# A nanobody against the acidic face of a DUF4440 protein

A lone methionine sits among acidic side chains on a helix of the target, a DUF4440 domain-containing protein from Granulicella aggregans. Neighbouring helices and loops complete the site.

Target sequence: MATHAYDFQPSAAFIEPIRRSELSDHLLDLETMLFDPSVRRDINTVADLLTDDFREFGSSGRVYTKLDILAELSTEQPAMITLSDFTCDLVSPTVALVTYKSFATLDSRSGSQALRSSLWVLKPGDTRYGIGPREGTWQMQFHQGTRI

Starting nanobody: QVQLVESGGGLVQAGGSLRLSCAASGRTSIIILMGWFRQAPGKEREFVAAIRKRNGKTYYADSVKGRFTISRDNAKNTVYLQMNSLKPEDTAVYYCAANWGYIGAFVNAEYYDYWGQGTQVTVSS

A model of the two together, with the target as the first chain:
């Protein structure tokens, strides 16, 4: 677990536990954004949601880095993707595992389902003007899809 | 690069109602949550209400629960704040805000990336 560079001891009012349902809603929002074609046309938004060491295991066995993902956005065909069976488990206070099923249609005649998993990590937030530690930004560190 | 434009503010007598609107334009695909803050003279900006774009879940400050209702029209990228049973202490500049990517921060103004110019609401006794 990485330690903060800041020397703050949050008070009890600042150490409210992350509510499981709120984190689950947030990570579902972020997963949904990453599948949204209009978001995927914005390389900076996609880059902000991925860690620098992001990896994806594709269904073919190819490993995709963050740079591979970003480079391929400009030429990908848009797909309509919906998500179901979303679960969110905190592995630690700063690491969440999500799993879900996706359904994707690449054109009017094709569709596929996949079981998906993602590992999300909390990047610590900024401290501004002496305000104590804040909730950070969640980024995806790992993704794998398995066709079914 | 989201622009937020509020409307609907004004002067109203205590017990009255107003409806605020906030229209979003630009890169609206990045919006996950939109909401309202308010700031009275000499006070810090405080959370009022918010609504999630994906599923319409709403959140309210305790001081406005039961009197204010937030709603959305995703096709127009617009949120509304229906303010009923207004009190003089509701007098403030009301700001529309959009949250980008932050969890739990919907009550903390520092984590909202986009802001409107504000609209004045004055509730007279």
């Amino acid at each position: 677990m990485a330690t903060h560079a800041y020397d703050f001891q949050p008070s009890a009012a600042f150490i409210e536990p992350i509510r499981r349902s709120e984190l689950s809603d947030h990570l579902l929002d972020l997963e949904t954004m990453l599948f949204d074609p209009s978001v995927r046309r914005d390389i900076n938004t996609v880059a902000d949601l991925l860690t620098d060491d992001f990896r994806e295991f594709g269904s073919s066995g190819r490993v995709y880095t963050k740079l591979d993902i970003l480079a391929e956005l400009s030429t990908e065909q848009p797909a309509m993707i919906t998500l179901s069976d979303f679960t969110c488990d905190l592995v630690s206070p700063t690491v969440a595992l999500v799993t879900y099923k996706s359904f994707a249609t690449l054109d009017s005649r094709s569709g596929s389902q996949a079981l998906r998993s993602s590992l999300w990590v909390l990047k610590p937030g900024d401290t501004r003007y002496g305000i104590g530690p804040r909730e950070g930004t969640w980024q995806m560190q790992f993704h794998q899809g398995t066709r079914i | 690069q989201v622009q937020l434009v509020e409307s609907g503010g004004g002067l109203v007598q205590a017990g009255g109602s107003l409806r605020l609107s906030c229209a979003a334009s630009g890169r609206t695909s990045i919006i996950i949550l939109m909401g309202w803050f308010r700031q009275a003279p000499g006070k810090e900006r405080e959370f009022v209400a918010a609504i999630r774009k994906r599923n319409g879940k709403t959140y309210y400050a305790d001081s406005v629960k039961g009197r204010f209702t937030i709603s959305r029209d995703n096709a127009k990228n617009t949120v509304y704040l229906q303010m009923n049973s207004l009190k003089p202490e509701d007098t403030a500049v009301y700001y529309c805000a959009a949250n980008w990517g932050y969890i739990g921060a919907f009550v903390n103004a520092e984590y909202y990336d986009y802001w409107g110019q504000g609209t004045q609401v004055t509730v007279s006794s």

Numbering runs sequentially along each chain, not by an antibody scheme. Nothing here was measured: structures and effects on binding are all computed.

The nanobody's CDR1 lies near that methionine, the target's Met33. CDR2 faces the target's Asp25 and Asp29, while CDR3 reaches from the helices to the loop around the target's Gly136. Each candidate carries substitutions in the nanobody and is compared with the reference, the best design so far.

## The helical face and its edges

Arg54→Leu with Phe106→Trp is expected to hurt. The pose shifts, and Leu54 packs against the target's Thr32 and Met33, whereas arginine only grazed the helix. Trp106 remains as marginal as phenylalanine. Removing a positive charge beside an acidic surface may outweigh the added packing.

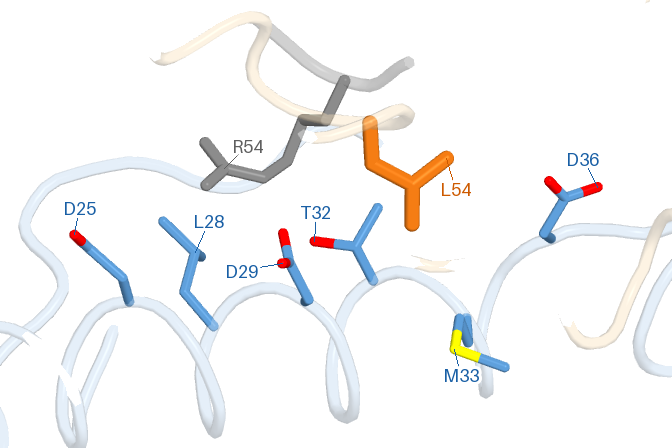
Arg54→Leu near the target's Asp29, Thr32 and Met33, with the old side chain gray, the new one orange and target residues blue. The close-ups each come from a single predicted structure, whose polar contacts are dashed; the text follows the consensus of the predictions, so the two can differ.

With Ser29→Val, Lys57→Asn and Tyr111→Asp, predicted affinity falls. Position 29 loosens against the target's Val39, as does position 111 against the target's Arg134. Lys57's salt bridge to the target's Asp25 becomes a hydrogen bond, probably a poorer match for a carboxylate.

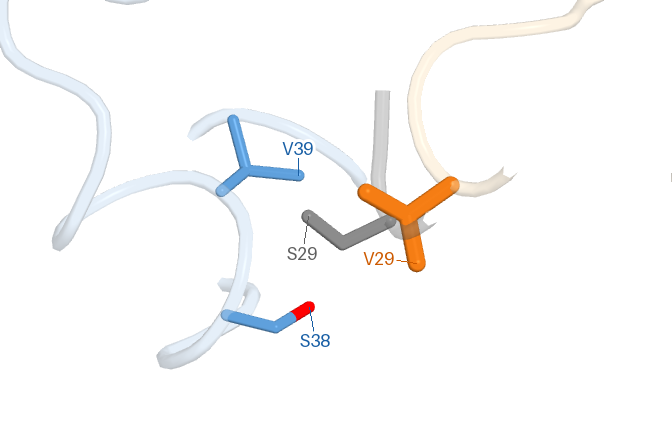
Ser29→Val beside the target's Ser38 and Val39.

Ile30→Gly with Trp100→Glu leaves predicted affinity about level. Packing on the target's Thr45 and Asp48 fades, but in the shifted pose Ile103 gains a backbone hydrogen bond with the target's Gly136 and packs on its Ile18, which may compensate.

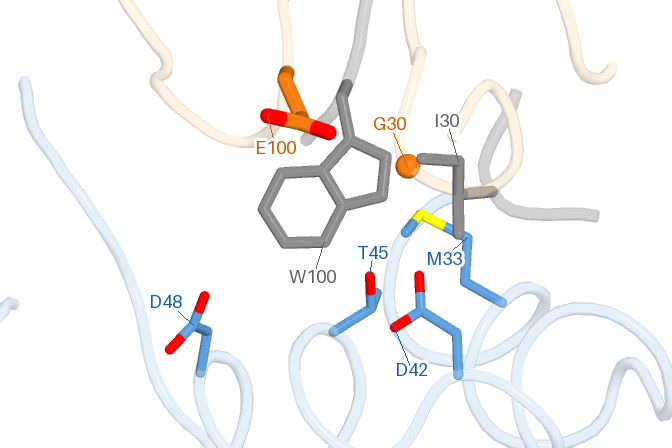
Ile30→Gly and Trp100→Glu with the target's Met33, Asp42, Thr45 and Asp48.

Ser29→Asn, Tyr102→Phe and Val107→Arg together score about even with the reference. Asn29 hydrogen-bonds to the backbone of the target's Ser38, and the ring at 102 moves from the target's Gly136 to Thr137. Arg107 forms a salt bridge with the target's Glu22 but approaches its Arg19, so attraction and repulsion may cancel.

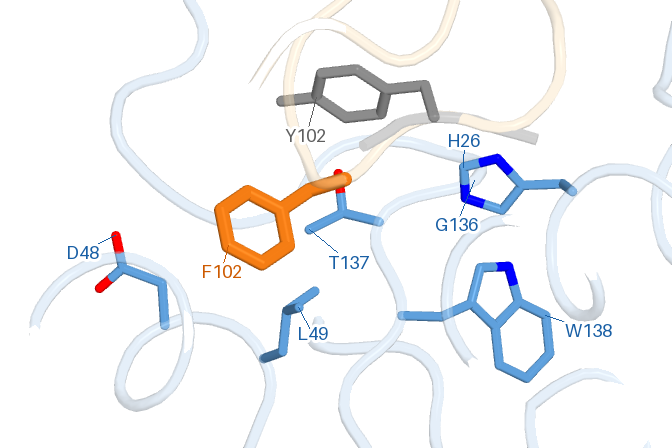
Tyr102→Phe near the target's Gly136 and Thr137, with the old binder laid onto the new pose.

Ile32→Leu with Gly101→Leu is predicted to stabilize the complex, and this candidate becomes the reference. Leu32 preserves packing on the target's Asp29 and Met33. Leu101 keeps the backbone hydrogen bond to the target's His26 and adds nonpolar contact with its Leu49 and Thr137. As the pose shifts, Ile103 also gains the backbone bond to the target's Gly136.

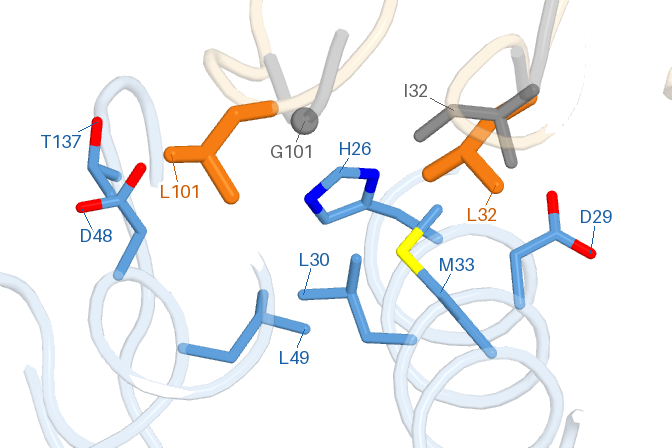
Ile32→Leu and Gly101→Leu among the target's His26, Asp29, Met33, Leu49 and Thr137.

## The CDR2 and CDR3 flanks

The modelled interaction gets much weaker with Ile30→Gly, Ala105→Ser and Phe106→Tyr. Position 30 was already peripheral, but the hydroxyl-bearing replacements at 105 and 106 give up packing on the target's Glu16 and Glu22. The pose moves, and Trp100 loses the target's Met33 and Thr45, suggesting a disturbance well beyond the substituted positions.

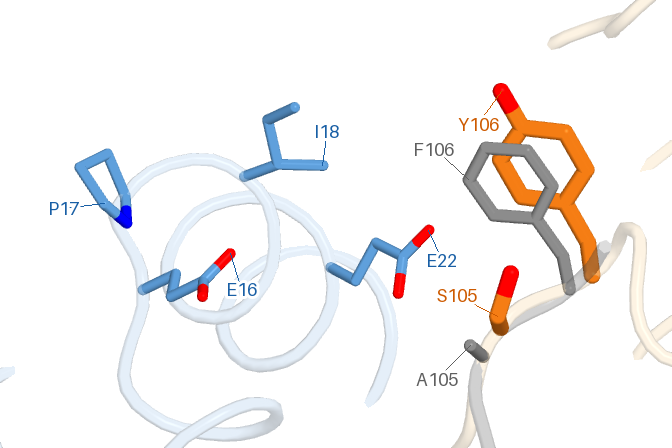
Ala105→Ser and Phe106→Tyr near the target's Glu16, Ile18 and Glu22.

Arg52→Gly, Arg54→Ile and Tyr112→Gln score below the reference. Salt bridges from Arg52 to the target's Asp29 and from Arg54 to its Asp36 disappear, while position 112 stays marginal. Ile54 still packs on the helix, but apparently cannot replace the lost charge pairing.

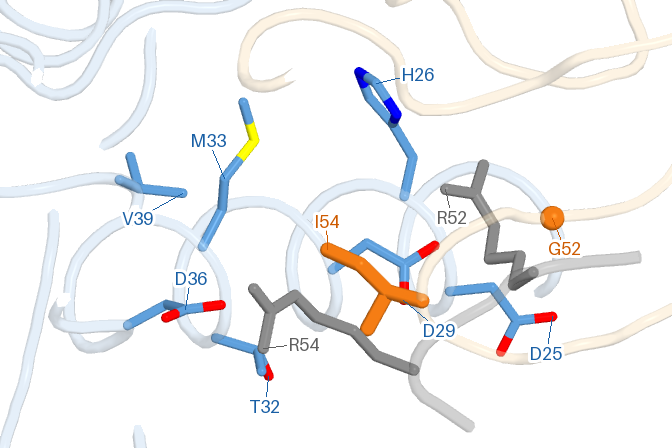
Arg54→Ile and Arg52→Gly facing the target's Asp25, Asp29, Met33 and Asp36.

Lys53→Leu with Ala105→Ser is predicted to destabilize the complex. Neither residue at 53 makes steady contact. Ser105 again leaves the target's Glu16, and Ile103 loses its backbone bond to the target's Gly136, so a less well seated CDR3 is a plausible cause.

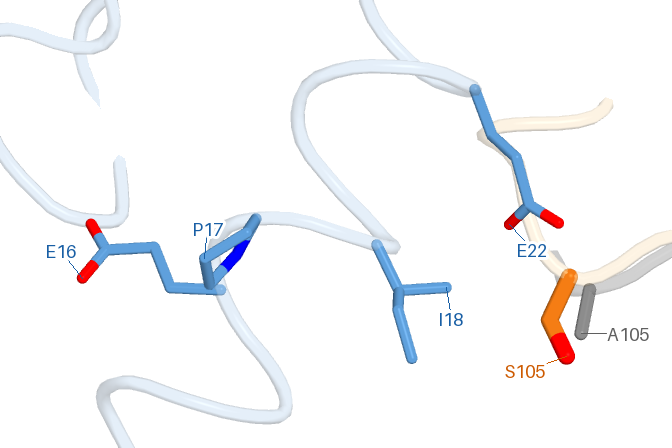
Ala105→Ser beside the target's Glu16, Pro17, Ile18 and Glu22.

## From the CDR1 rim to the Gly136 loop

Predicted affinity rises with Ser29→Tyr, Leu32→Ile and Leu101→Gly, giving a new reference. Serine barely reached the target, whereas Tyr29 lies across the target's Ser38, Val39 and Asp42 and hydrogen-bonds to that aspartate. Ile32 packs as leucine did, and Gly101 surrenders the leucine's contacts. Because those two substitutions restore the original residues, Tyr29 alone accounts for the advantage over the starting design.

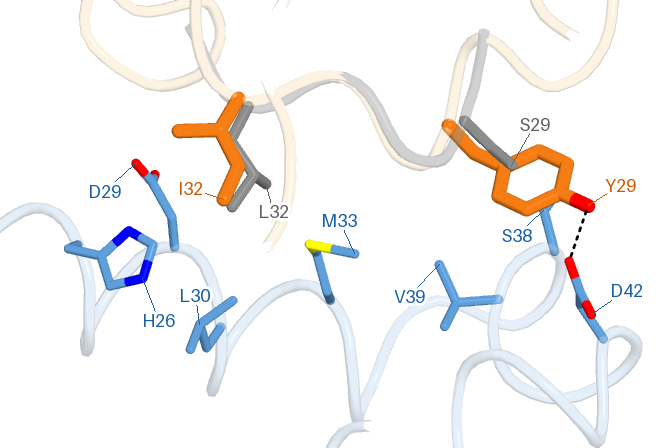
Leu32→Ile and Ser29→Tyr with the target's Asp29, Met33, Ser38, Val39 and Asp42.

Tyr102→Asn with Ala105→Arg makes little predicted difference. Asn102 trades ring packing on the target's Arg128 for a hydrogen bond to the backbone of its Gly136. Arg105 only brushes the target's Glu135, to which alanine made a backbone hydrogen bond.

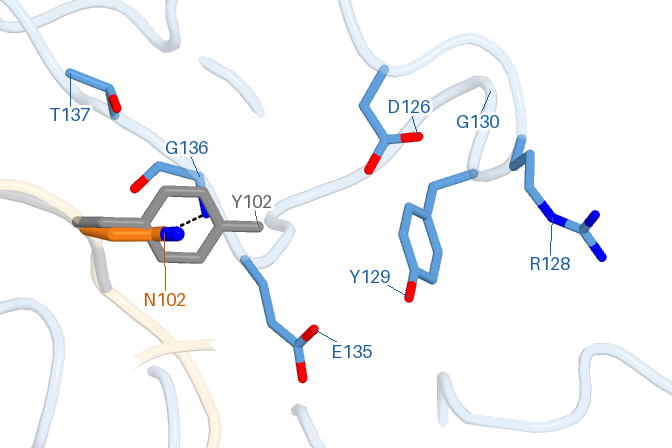
Tyr102→Asn beside the target's Arg128, Glu135 and Gly136.

Ile32→Asp with Arg54→Leu is expected to hurt severely. No reliable pose emerges, so the explanation rests on the reference. There, Ile32 packs on the target's Asp29 and Met33, and Arg54 forms salt bridges with its Asp25 and Asp29. Adding a carboxylate while removing a positive charge probably sets the surfaces against each other.

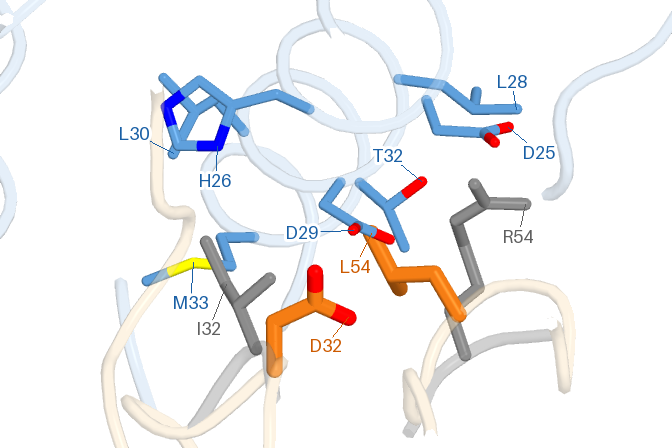
Arg54→Leu and Ile32→Asp near the target's Asp25, Asp29 and Met33, with the variant laid onto the earlier design's pose.

The modelled interaction gets weaker with Ile32→Val and Asp113→Thr. The shorter valine still meets the target's Asp29 but no longer packs on its Met33, and threonine cannot keep Asp113's salt bridge with the target's Arg128. Either loss could be responsible.

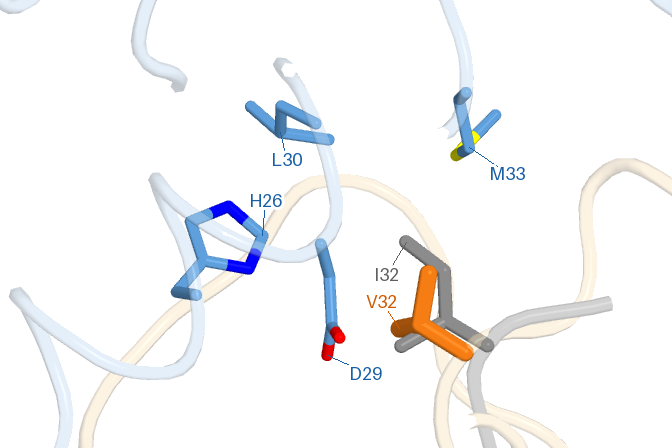
Ile32→Val beside the target's Asp29 and Met33.

Arg54→Ala, Asn108→Lys and Asp113→Tyr score far below the reference. Ala54 retains only packing on the target's Asp29, and Tyr113 has no steady partner. Position 108 stays out of contact. Salt bridges thus vanish on both the CDR2 and CDR3 sides, which may explain the size of the drop.

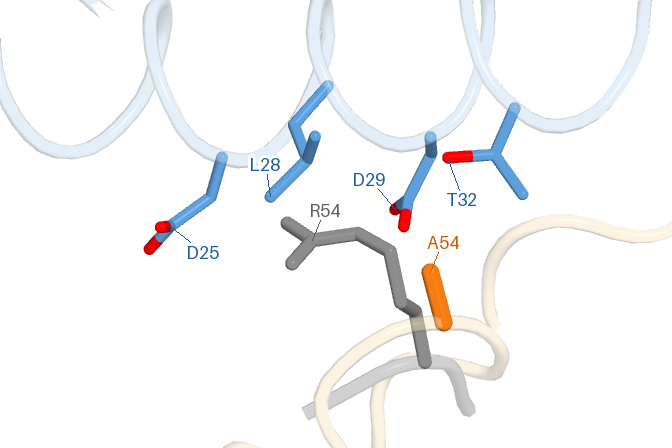
Arg54→Ala facing the target's Asp25, Leu28, Asp29 and Thr32.

Tyr59→Gln, Tyr102→Phe and Ala105→Arg are together expected to help, and all pass into the reference. Gln59 gives up tyrosine's contact with the target's Glu22, but Phe102 extends the ring's packing to the target's Asp126 and Ile131. Arg105 forms a salt bridge with the target's Glu135 and hydrogen-bonds to the backbone of its Glu16. Phe102 and Arg105 each appeared earlier in candidates with no net gain, so their value may depend on context.

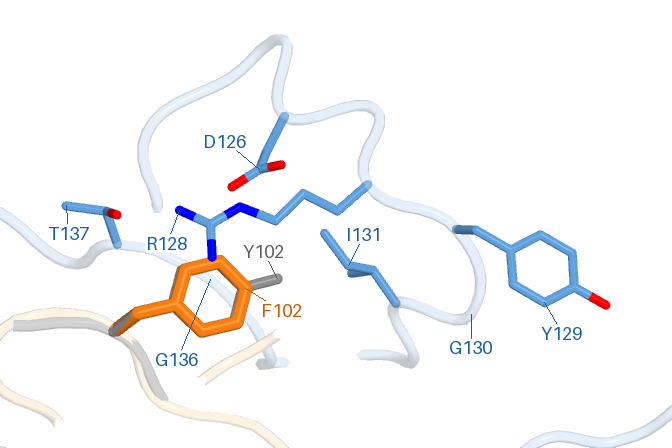
Tyr102→Phe against the target's Asp126, Arg128, Ile131 and Gly136.

## The aromatic contacts and the CDR3 tip

Predicted affinity falls sharply with Tyr29→Phe, Ile32→Leu and Trp100→Arg. Phe29 keeps the packing but lacks the hydroxyl that bonded to the target's Asp42, and Leu32 slips off the target's Met33. Arg100 abandons tryptophan's largely nonpolar patch, the target's Met33, Thr45 and Leu49. Leucine at 32 and glutamate at 100 were tolerated in earlier settings, so the combined losses may be what matters.

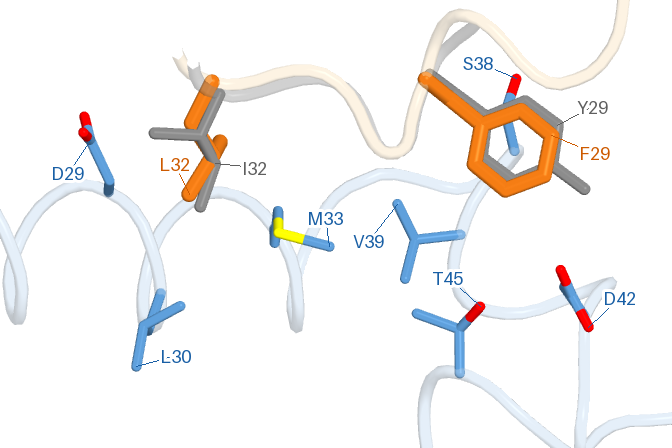
Tyr29→Phe and Ile32→Leu with the target's Asp29, Met33, Val39 and Asp42.

Asn55→Trp with Gly104→Phe is predicted to destabilize the complex greatly. Both rings find partners where there was little contact: Trp55 on the target's Leu28 and Thr32, Phe104 on its Glu22. However, the pose shifts, and Arg54 exchanges the target's Asp25 for Asp36. The added bulk seems to displace a better arrangement.

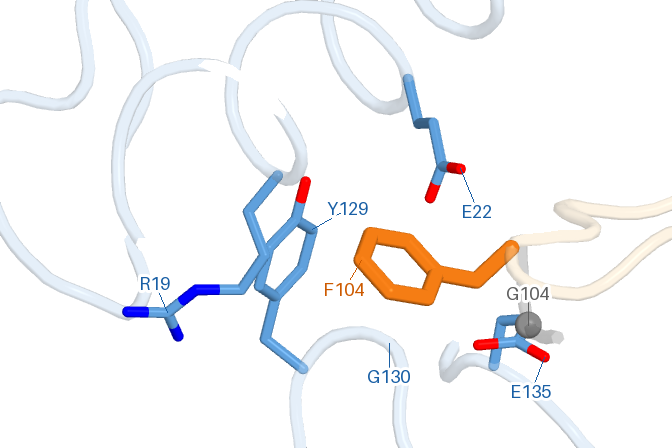
Gly104→Phe near the target's Arg19, Glu22 and Glu135.

Arg27→Lys, Phe102→Leu and Gly104→Asp are expected to hurt. Lys27 keeps the salt bridge to the target's Asp42 but loses the hydrogen bond to its Thr45. Leu102 leaves the loop for the target's Ile18 and His26. Asp104 pairs with the target's Arg19 at the price of approaching its Glu22, and Ile103 loses its backbone bond to the target's Gly136.

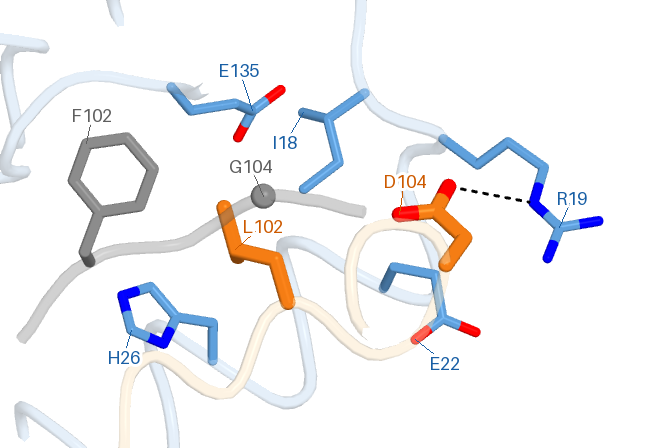
Phe102→Leu and Gly104→Asp near the target's Ile18, Arg19, Glu22 and His26, with the old binder laid onto the new pose.

## What the site favors

The best design carries Ser29→Tyr, Tyr59→Gln, Tyr102→Phe and Ala105→Arg. Its predicted affinity is far above that of the start, and its interface is modelled with confidence.

Final nanobody: QVQLVESGGGLVQAGGSLRLSCAASGRTYIIILMGWFRQAPGKEREFVAAIRKRNGKTQYADSVKGRFTISRDNAKNTVYLQMNSLKPEDTAVYYCAANWGFIGRFVNAEYYDYWGQGTQVTVSS

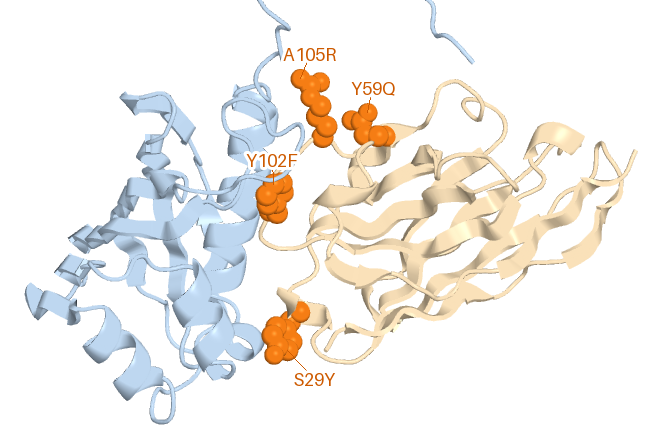
The whole final complex, with the target pale blue, the binder pale orange and side chains that differ from the start as orange spheres.

The predictions favor positive charge in CDR2, where Arg52, Arg54 and Lys57 meet the target's Asp25 and Asp29. Around the target's Met33 they favor hydrophobic bulk, supplied by Ile32 and Trp100. At the rim, position 29 does best with a ring bearing a hydroxyl, which joins Arg27 at the target's Asp42. In CDR3, the preferred arrangement has Phe102 against the target's loop, Ile103 packed on the helix and backbone-bonded to the target's Gly136, and Arg105 paired with the target's Glu135.

Most substitutions come in groups, so individual preferences remain inferences. The predictions argue against removing CDR2's target-facing charges, shortening or acidifying position 32, placing serine at 105, or replacing Asp113. They also discourage bulk or negative charge at 104, where glycine appears to let the CDR3 tip sit against the target.